Side-chain lessons from an antibody Fv designed against caspase-8

The target is the DED domain of human caspase-8.

Target sequence: AYRVMLYQISEEVSRSELRSFKFLLQEEISKCKLDDDMNLLDIFIEMEKRVILGEGKLDILKRVCAQINKSLLKIIND

Starting Fv, numbered sequentially along each chain: VH: QVQLVQSGAEVKKPGSSVKVSCKASGYTFTSYYMNWVRQAPGQGLEYLGIINPKTGEANYNEKFKGRVTITADKSTSTAYMELSSLRSEDTAVYYCARSYGSGLLFPDLLDVWGQGTMVTVSS VL: DVVMTQSPLSLPVTLGQPASISCRSSQSLYHEDLGNSLYWFQQRPGQSPRRLIYQASNRDSGVPDRFSGSGSGTDFTLKISRVEAEDVGVYYCMQGFFIGPTFGQGTKLEIK

This is the structural model for those sequences.
Amino acid sequence: AYRVMLYQISEEVSRSELRSFKFLLQEEISKCKLDDDMNLLDIFIEMEKRVILGEGKLDILKRVCAQINKSLLKIIND
Amino acid sequence: QVQLVQSGAEVKKPGSSVKVSCKASGYTFTSYYMNWVRQAPGQGLEYLGIINPKTGEANYNEKFKGRVTITADKSTSTAYMELSSLRSEDTAVYYCARSYGSGLLFPDLLDVWGQGTMVTVSS
Amino acid sequence: DVVMTQSPLSLPVTLGQPASISCRSSQSLYHEDLGNSLYWFQQRPGQSPRRLIYQASNRDSGVPDRFSGSGSGTDFTLKISRVEAEDVGVYYCMQGFFIGPTFGQGTKLEIK
Repeated sequence: AYRVMLYQISEEVSRSELRSFKFLLQEEISKCKLDDDMNLLDIFIEMEKRVILGEGKLDILKRVCAQINKSLLKIIND
Repeated sequence: QVQLVQSGAEVKKPGSSVKVSCKASGYTFTSYYMNWVRQAPGQGLEYLGIINPKTGEANYNEKFKGRVTITADKSTSTAYMELSSLRSEDTAVYYCARSYGSGLLFPDLLDVWGQGTMVTVSS
Repeated sequence: DVVMTQSPLSLPVTLGQPASISCRSSQSLYHEDLGNSLYWFQQRPGQSPRRLIYQASNRDSGVPDRFSGSGSGTDFTLKISRVEAEDVGVYYCMQGFFIGPTFGQGTKLEIK
């Protein structure tokens, strides 16, 4: 369920939304980790490594998704 | 006193570029985000984009993607907005304005504005 | 994209009378942590915009108490209890919930 949710979000995020996602996370993940062709699943891995994302720890993901596209938040809440 | 002072008016030809500066004083430059907003004559306000001067990362209104570049120089406490491939419809007053954000929360948007920079694009 | 719609676009008012400006958002601006991320700006003739109200109802320092903001979710109102000559200008609402803020069209307040 948790991994499926992350995959579903990654499929619904547009290229411009991905840029916004990276922008909002700039103070949580260093610029060098966010700079290249990093896709959203890679970003989720970095968030998990930093313990700002996990099963039972969705607050940061929810904040980012809500500010980008509220339909992404529906995926999380389902 | 928190103050944002912008560069002077510019007259440009179509196809050229313009770079407007915004010098901040009275606060810690890297503690606030800097935004750019424009206003065509007799029209409303249009958001261009934002930069975090601490990291140098910027985000842009997609309408202007590829033509607008926003940068910041921490050593001079100055933000810049460059608009390329100018057209007559880019004639506007360009404003900088600061916003406070911490973590993933932006409670305090556009609280202090610069005086504006008129950019006129004409042949 | 979030569309912000102001009403009316032109507002002639007699000095000393109240004025009311409506702002509607195409999506809810309610943030669980911050409340309603709706802002009001005043632009006097020939001047830069000035923020009046942040987070729907909080007056900025130095803004006269005749200005008040209210509303929640998608519907918001700026009120001026007694219009003064210095209040002439254009008023803009703005959503600050989504990363790309958007402005209403503006309401031009004039003295009749």

All structures and binding effects described here were computed, not measured.

1. The first step was light Phe97→Leu in CDR-L3, where the phenylalanine lay against target Ala66 and Lys70. Per the model, the replacement probably did not alter affinity. Leucine only grazed target Ala66 and Gln67, which suggested that the ring's packing was dispensable. The starting design stayed in place.

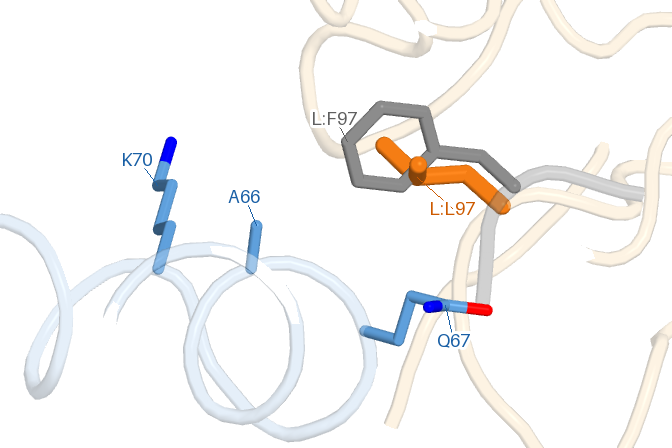
Light Phe97→Leu beside target Ala66, Gln67 and Lys70, with the old side chain gray, the new one orange and target residues blue. Dashes in these pictures mark polar contacts in a single prediction; the description keeps to bonds found in a majority of the models.

2. Light Phe98→Ile changed the neighboring ring, which rested on target Gln67 and Lys70. Predicted binding held steady versus the best design so far. Isoleucine gave up Lys70 but still covered Gln67, so an aliphatic side chain of this size apparently sufficed. The replacement was not kept.

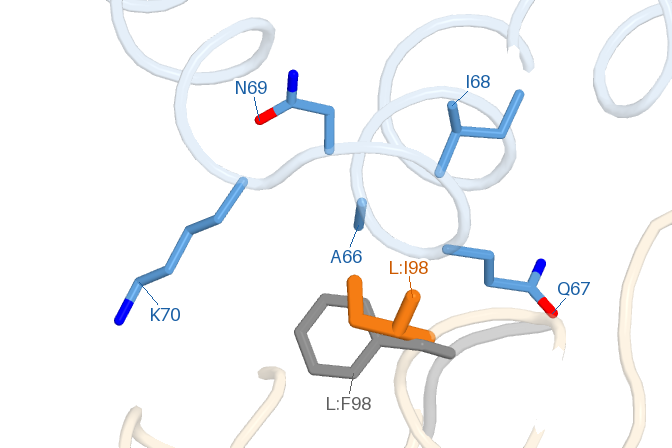
Light Phe98→Ile with target residues Ala66 through Lys70.

3. Light Phe98→Val exchanged the same ring, on target Gln67 and Lys70, for a smaller branched side chain. The variant's modelled grip on the target loosened, and it was set aside. No reliable binding geometry emerged, so contacts could not explain the result. Valine, one carbon smaller than isoleucine, may have offered too little surface.

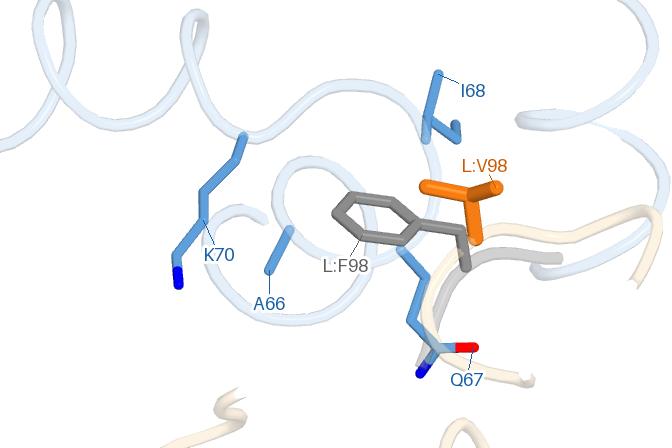
Light Phe98→Val with target Ala66, Gln67, Ile68 and Lys70.

4. This step combined heavy Tyr33→Ile + heavy Ile50→Ser + heavy Asn52→His + light Phe98→Leu. Heavy Tyr33 in CDR-H1 and Ile50 in CDR-H2 had packed against target Phe23, heavy Asn52 had hydrogen-bonded to target Gln26 and Glu27, and light Phe98 had covered target Gln67 and Lys70. Once these replacements were introduced, the Fv became a weaker binder in the prediction, and none was kept. The complex could not be modelled with confidence. Shrinking two partners of target Phe23 was a plausible cause, but no single replacement could be blamed.

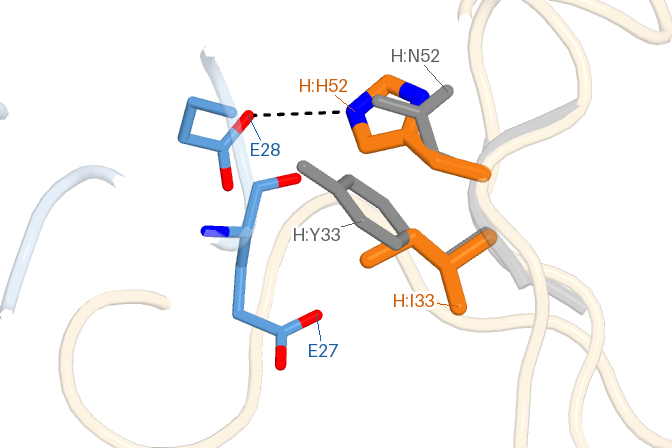
Heavy Asn52→His and Tyr33→Ile near target Glu27 and Glu28, with the old binder laid onto the new pose.

5. Heavy Glu57→Met altered a CDR-H2 residue that touched target Phe23 and Gln26 and formed a salt bridge with target Lys31, while lying near the like charge of target Asp35. The replacement greatly improved predicted binding and was carried forward. Methionine lay across target Lys22, Phe23, Gln26 and Lys31. Relief from repulsion, together with nonpolar packing against the ring and the lysines' hydrocarbon stems, probably outweighed the lost salt bridge.

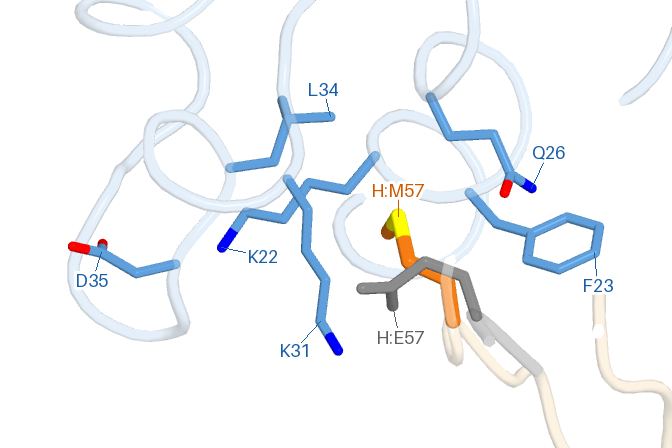
Heavy Glu57→Met among target Lys22, Phe23, Gln26, Lys31 and Asp35.

6. Next came heavy Thr55→Tyr + heavy Gly56→Arg + heavy Met57→Trp + light Phe97→Ser. In CDR-H2, Thr55 had hydrogen-bonded to target Gln26 and Lys31, Gly56 had brushed that lysine, and Met57 had covered the patch around target Phe23. Light Phe97 had met target Ala66 and Lys70. The set was a predicted loss for binding and was dropped. Tryptophan extended to target Leu34, tyrosine packed on target Gln26 and Glu27 without threonine's hydrogen bonds, arginine made a backbone bond to target Lys31, and serine scarcely reached the target. The extra bulk apparently did not repay the losses, though the individual effects could not be separated.

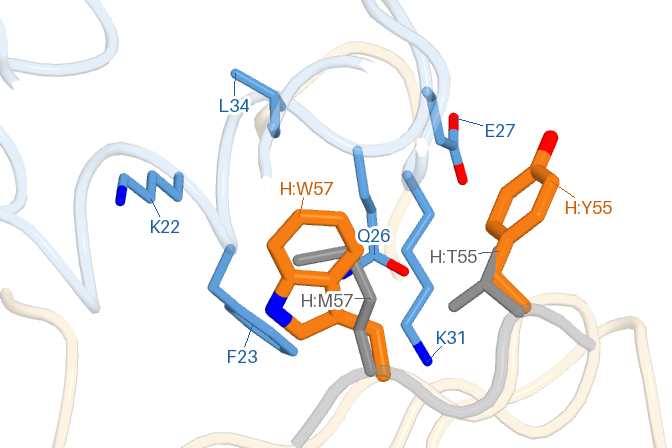
Heavy Met57→Trp and Thr55→Tyr with target Phe23, Gln26, Glu27, Lys31 and Leu34.

7. Heavy Asn59→Asp placed a charge on a CDR-H2 residue that leaned on target Phe23. Per the model, affinity probably did not change, and asparagine stayed. Aspartate kept that contact and hydrogen-bonded to target Ser20, while heavy Glu62 lost its salt bridge to target Arg19. The gain and loss may have cancelled.

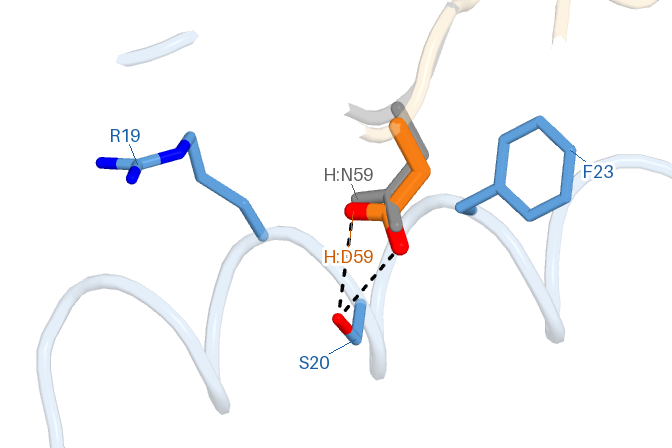
Heavy Asn59→Asp with target Arg19, Ser20 and Phe23.

8. Heavy Phe106→Thr removed a CDR-H3 ring that only skimmed target Leu24 and Gln67. Computed binding held steady versus the best design so far, which was retained. Threonine made no lasting contact with the target, consistent with a peripheral position that contributed little.

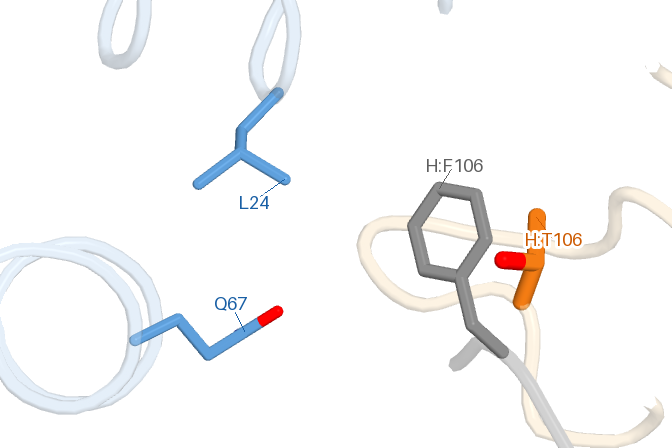
Heavy Phe106→Thr with target Leu24 and Gln67.

9. This step joined heavy Ala58→Thr + heavy Leu104→Ile + light Phe97→Leu + light Phe98→Ile. Heavy Ala58 had grazed target Phe23, and heavy Leu104 in CDR-H3 had sat against target Leu24, Arg63 and Val64, with a backbone hydrogen bond to target Gln67. The two light-chain rings had covered target Ala66, Gln67 and Lys70. The predicted grip tightened, and all four replacements were carried forward. Heavy Ile104 kept the backbone bond and contacted target Leu25, Glu28, Ile60, Arg63 and Val64. Light Ile98 met target Gln67 and Ile68, while heavy Thr58 and light Leu97 made only glancing contact. A better fit of the branched isoleucine against these helical residues was one possible reason, but no variant isolated heavy Ile104.

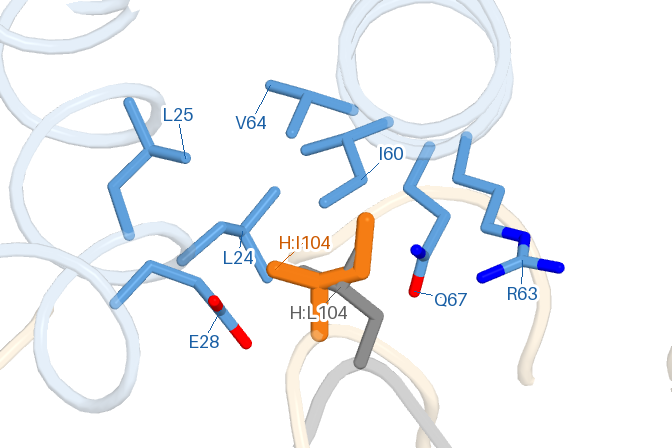
Heavy Leu104→Ile among target Leu24, Leu25, Glu28, Ile60, Arg63, Val64 and Gln67.

10. Heavy Gly101→Ser changed a CDR-H3 residue with no stable target contact. Once it was introduced, the Fv became a tighter binder in the model, and serine was kept. Serine made no stable contact either, but heavy Gly103 gained a backbone hydrogen bond to target Arg63 and heavy Phe106 ceased packing against target Leu24. Because serine allows fewer backbone conformations than glycine, the benefit may have come indirectly through loop shape.

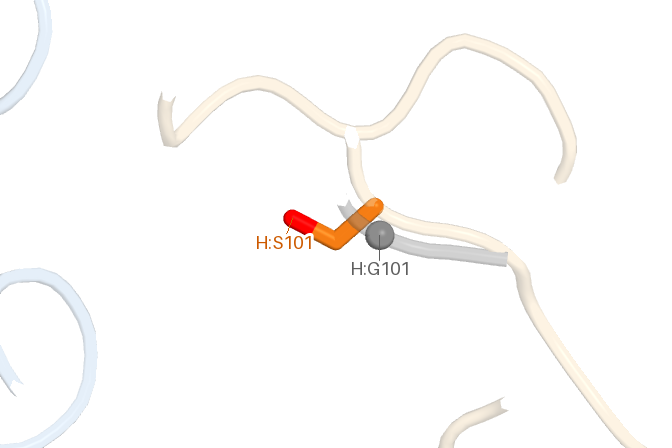
Heavy Gly101→Ser, with no target residue close enough to be drawn.

11. The next set was heavy Thr55→Ser + heavy Gly103→Ser + light His31→Phe + light Leu97→Met. Heavy Thr55 had hydrogen-bonded to target Gln26 and Lys31, and heavy Gly103 to target Arg63. Light His31 in CDR-L1 and light Leu97 had only brushed the surface around target Ala66. The set sharply weakened predicted binding and was discarded. Heavy Ser55 preserved the hydrogen bonds and both light-chain residues gained packing, but heavy Ser103 lacked the bond to target Arg63, and heavy Ile104 lost target Glu28. A disturbed CDR-H3 was a reasonable suspect, although this step could not single it out.

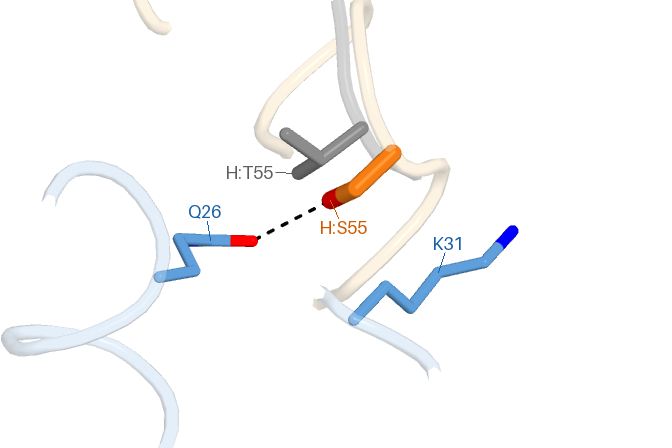
Heavy Thr55→Ser with target Gln26 and Lys31.

12. Heavy Gly103→Pro changed only the glycine that made the backbone bond to target Arg63. The replacement was a large loss for computed binding, and glycine stayed. Proline rested on target Leu24, and the backbone bonds swapped partners: heavy position 103 now paired with target Gln67, and heavy Ile104 with target Arg63. Heavy Leu105 also lost its packing against that arginine. Proline's rigid ring probably forced the loop into a less favorable arrangement.

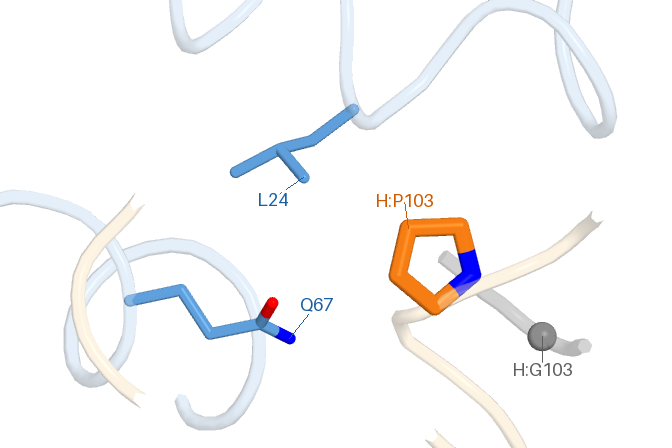
Heavy Gly103→Pro near target Leu24 and Gln67, with the old binder laid onto the new pose.

13. Heavy Met57→His replaced the side chain lying against target Phe23, Gln26 and Lys31. Per the model, it probably lowered affinity, so methionine remained. Histidine kept the first two contacts and hydrogen-bonded to target Gln26, but no longer reached target Lys31. This patch seemed to reward a flexible, nonpolar chain more than an added polar bond.

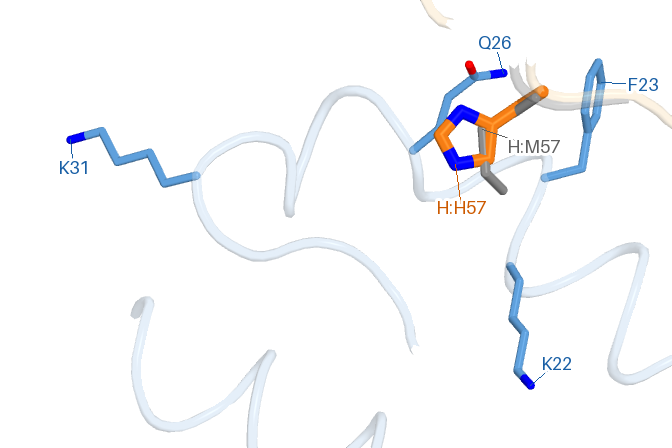
Heavy Met57→His with target Lys22, Phe23, Gln26 and Lys31.

14. This step combined heavy Asn52→Ala + heavy Ser99→Asn + light His31→Asp + light Ile98→Val. Heavy Asn52 had hydrogen-bonded to target Gln26 and Glu27, and light Ile98 had packed against target Gln67. The other two had made little or no contact. Predicted binding deteriorated markedly versus the best design so far, and the set was dropped. Alanine touched target Phe23 but could not supply the hydrogen bonds, and heavy Lys54 lost its salt bridge to target Glu27. Valine merely grazed the target, while heavy Asn99 and light Asp31 had no steady contact. The lost polar bonds and thinner packing may both have contributed.

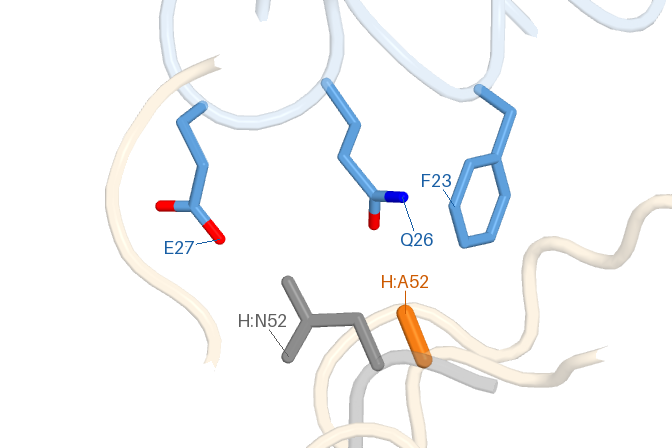
Heavy Asn52→Ala with target Phe23, Gln26 and Glu27.

The best design overall came from step 10 and was predicted to bind far better than the start, with a confidently modelled interface. It carried heavy Glu57→Met + Ala58→Thr + Gly101→Ser + Leu104→Ile and light Phe97→Leu + Phe98→Ile.

Final sequence: VH: QVQLVQSGAEVKKPGSSVKVSCKASGYTFTSYYMNWVRQAPGQGLEYLGIINPKTGMTNYNEKFKGRVTITADKSTSTAYMELSSLRSEDTAVYYCARSYSSGILFPDLLDVWGQGTMVTVSS VL: DVVMTQSPLSLPVTLGQPASISCRSSQSLYHEDLGNSLYWFQQRPGQSPRRLIYQASNRDSGVPDRFSGSGSGTDFTLKISRVEAEDVGVYYCMQGLIIGPTFGQGTKLEIK

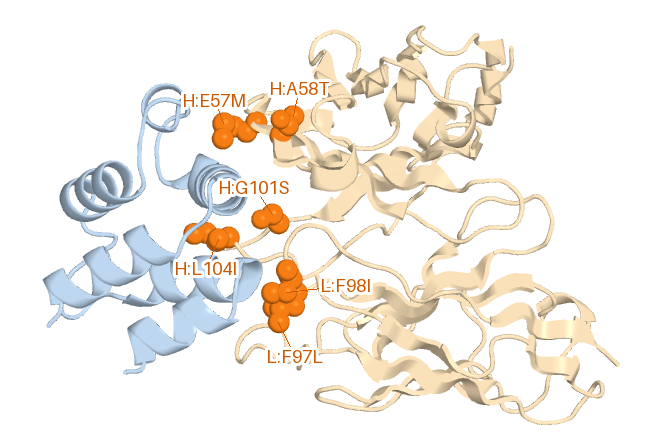
The whole final complex, with the target pale blue, the binder pale orange and side chains that differ from the start as orange spheres.

The predictions favored nonpolar cover for target Phe23, supplied by heavy Tyr33, Ile50 and Met57 and light Ile99. At heavy 57, methionine outranked both glutamate and histidine. Beside this patch, the favored designs kept small polar residues, heavy Asn52 and Thr55, hydrogen-bonded around target Gln26.

Against target Leu24, Ile60 and Val64, the preferred design placed a branched aliphatic residue at heavy 104, in a loop with serine at 101 and glycine at 103. Light Asp33 supplied a negative charge for target Arg63. Light 98 accepted phenylalanine or isoleucine against target Gln67, whereas light 97 and heavy 106 did not need their rings. The predictions argued against proline at heavy 103 and valine at light 98 and, from combined replacements only, against crowding CDR-H2 with bulky residues or removing its hydrogen bonds.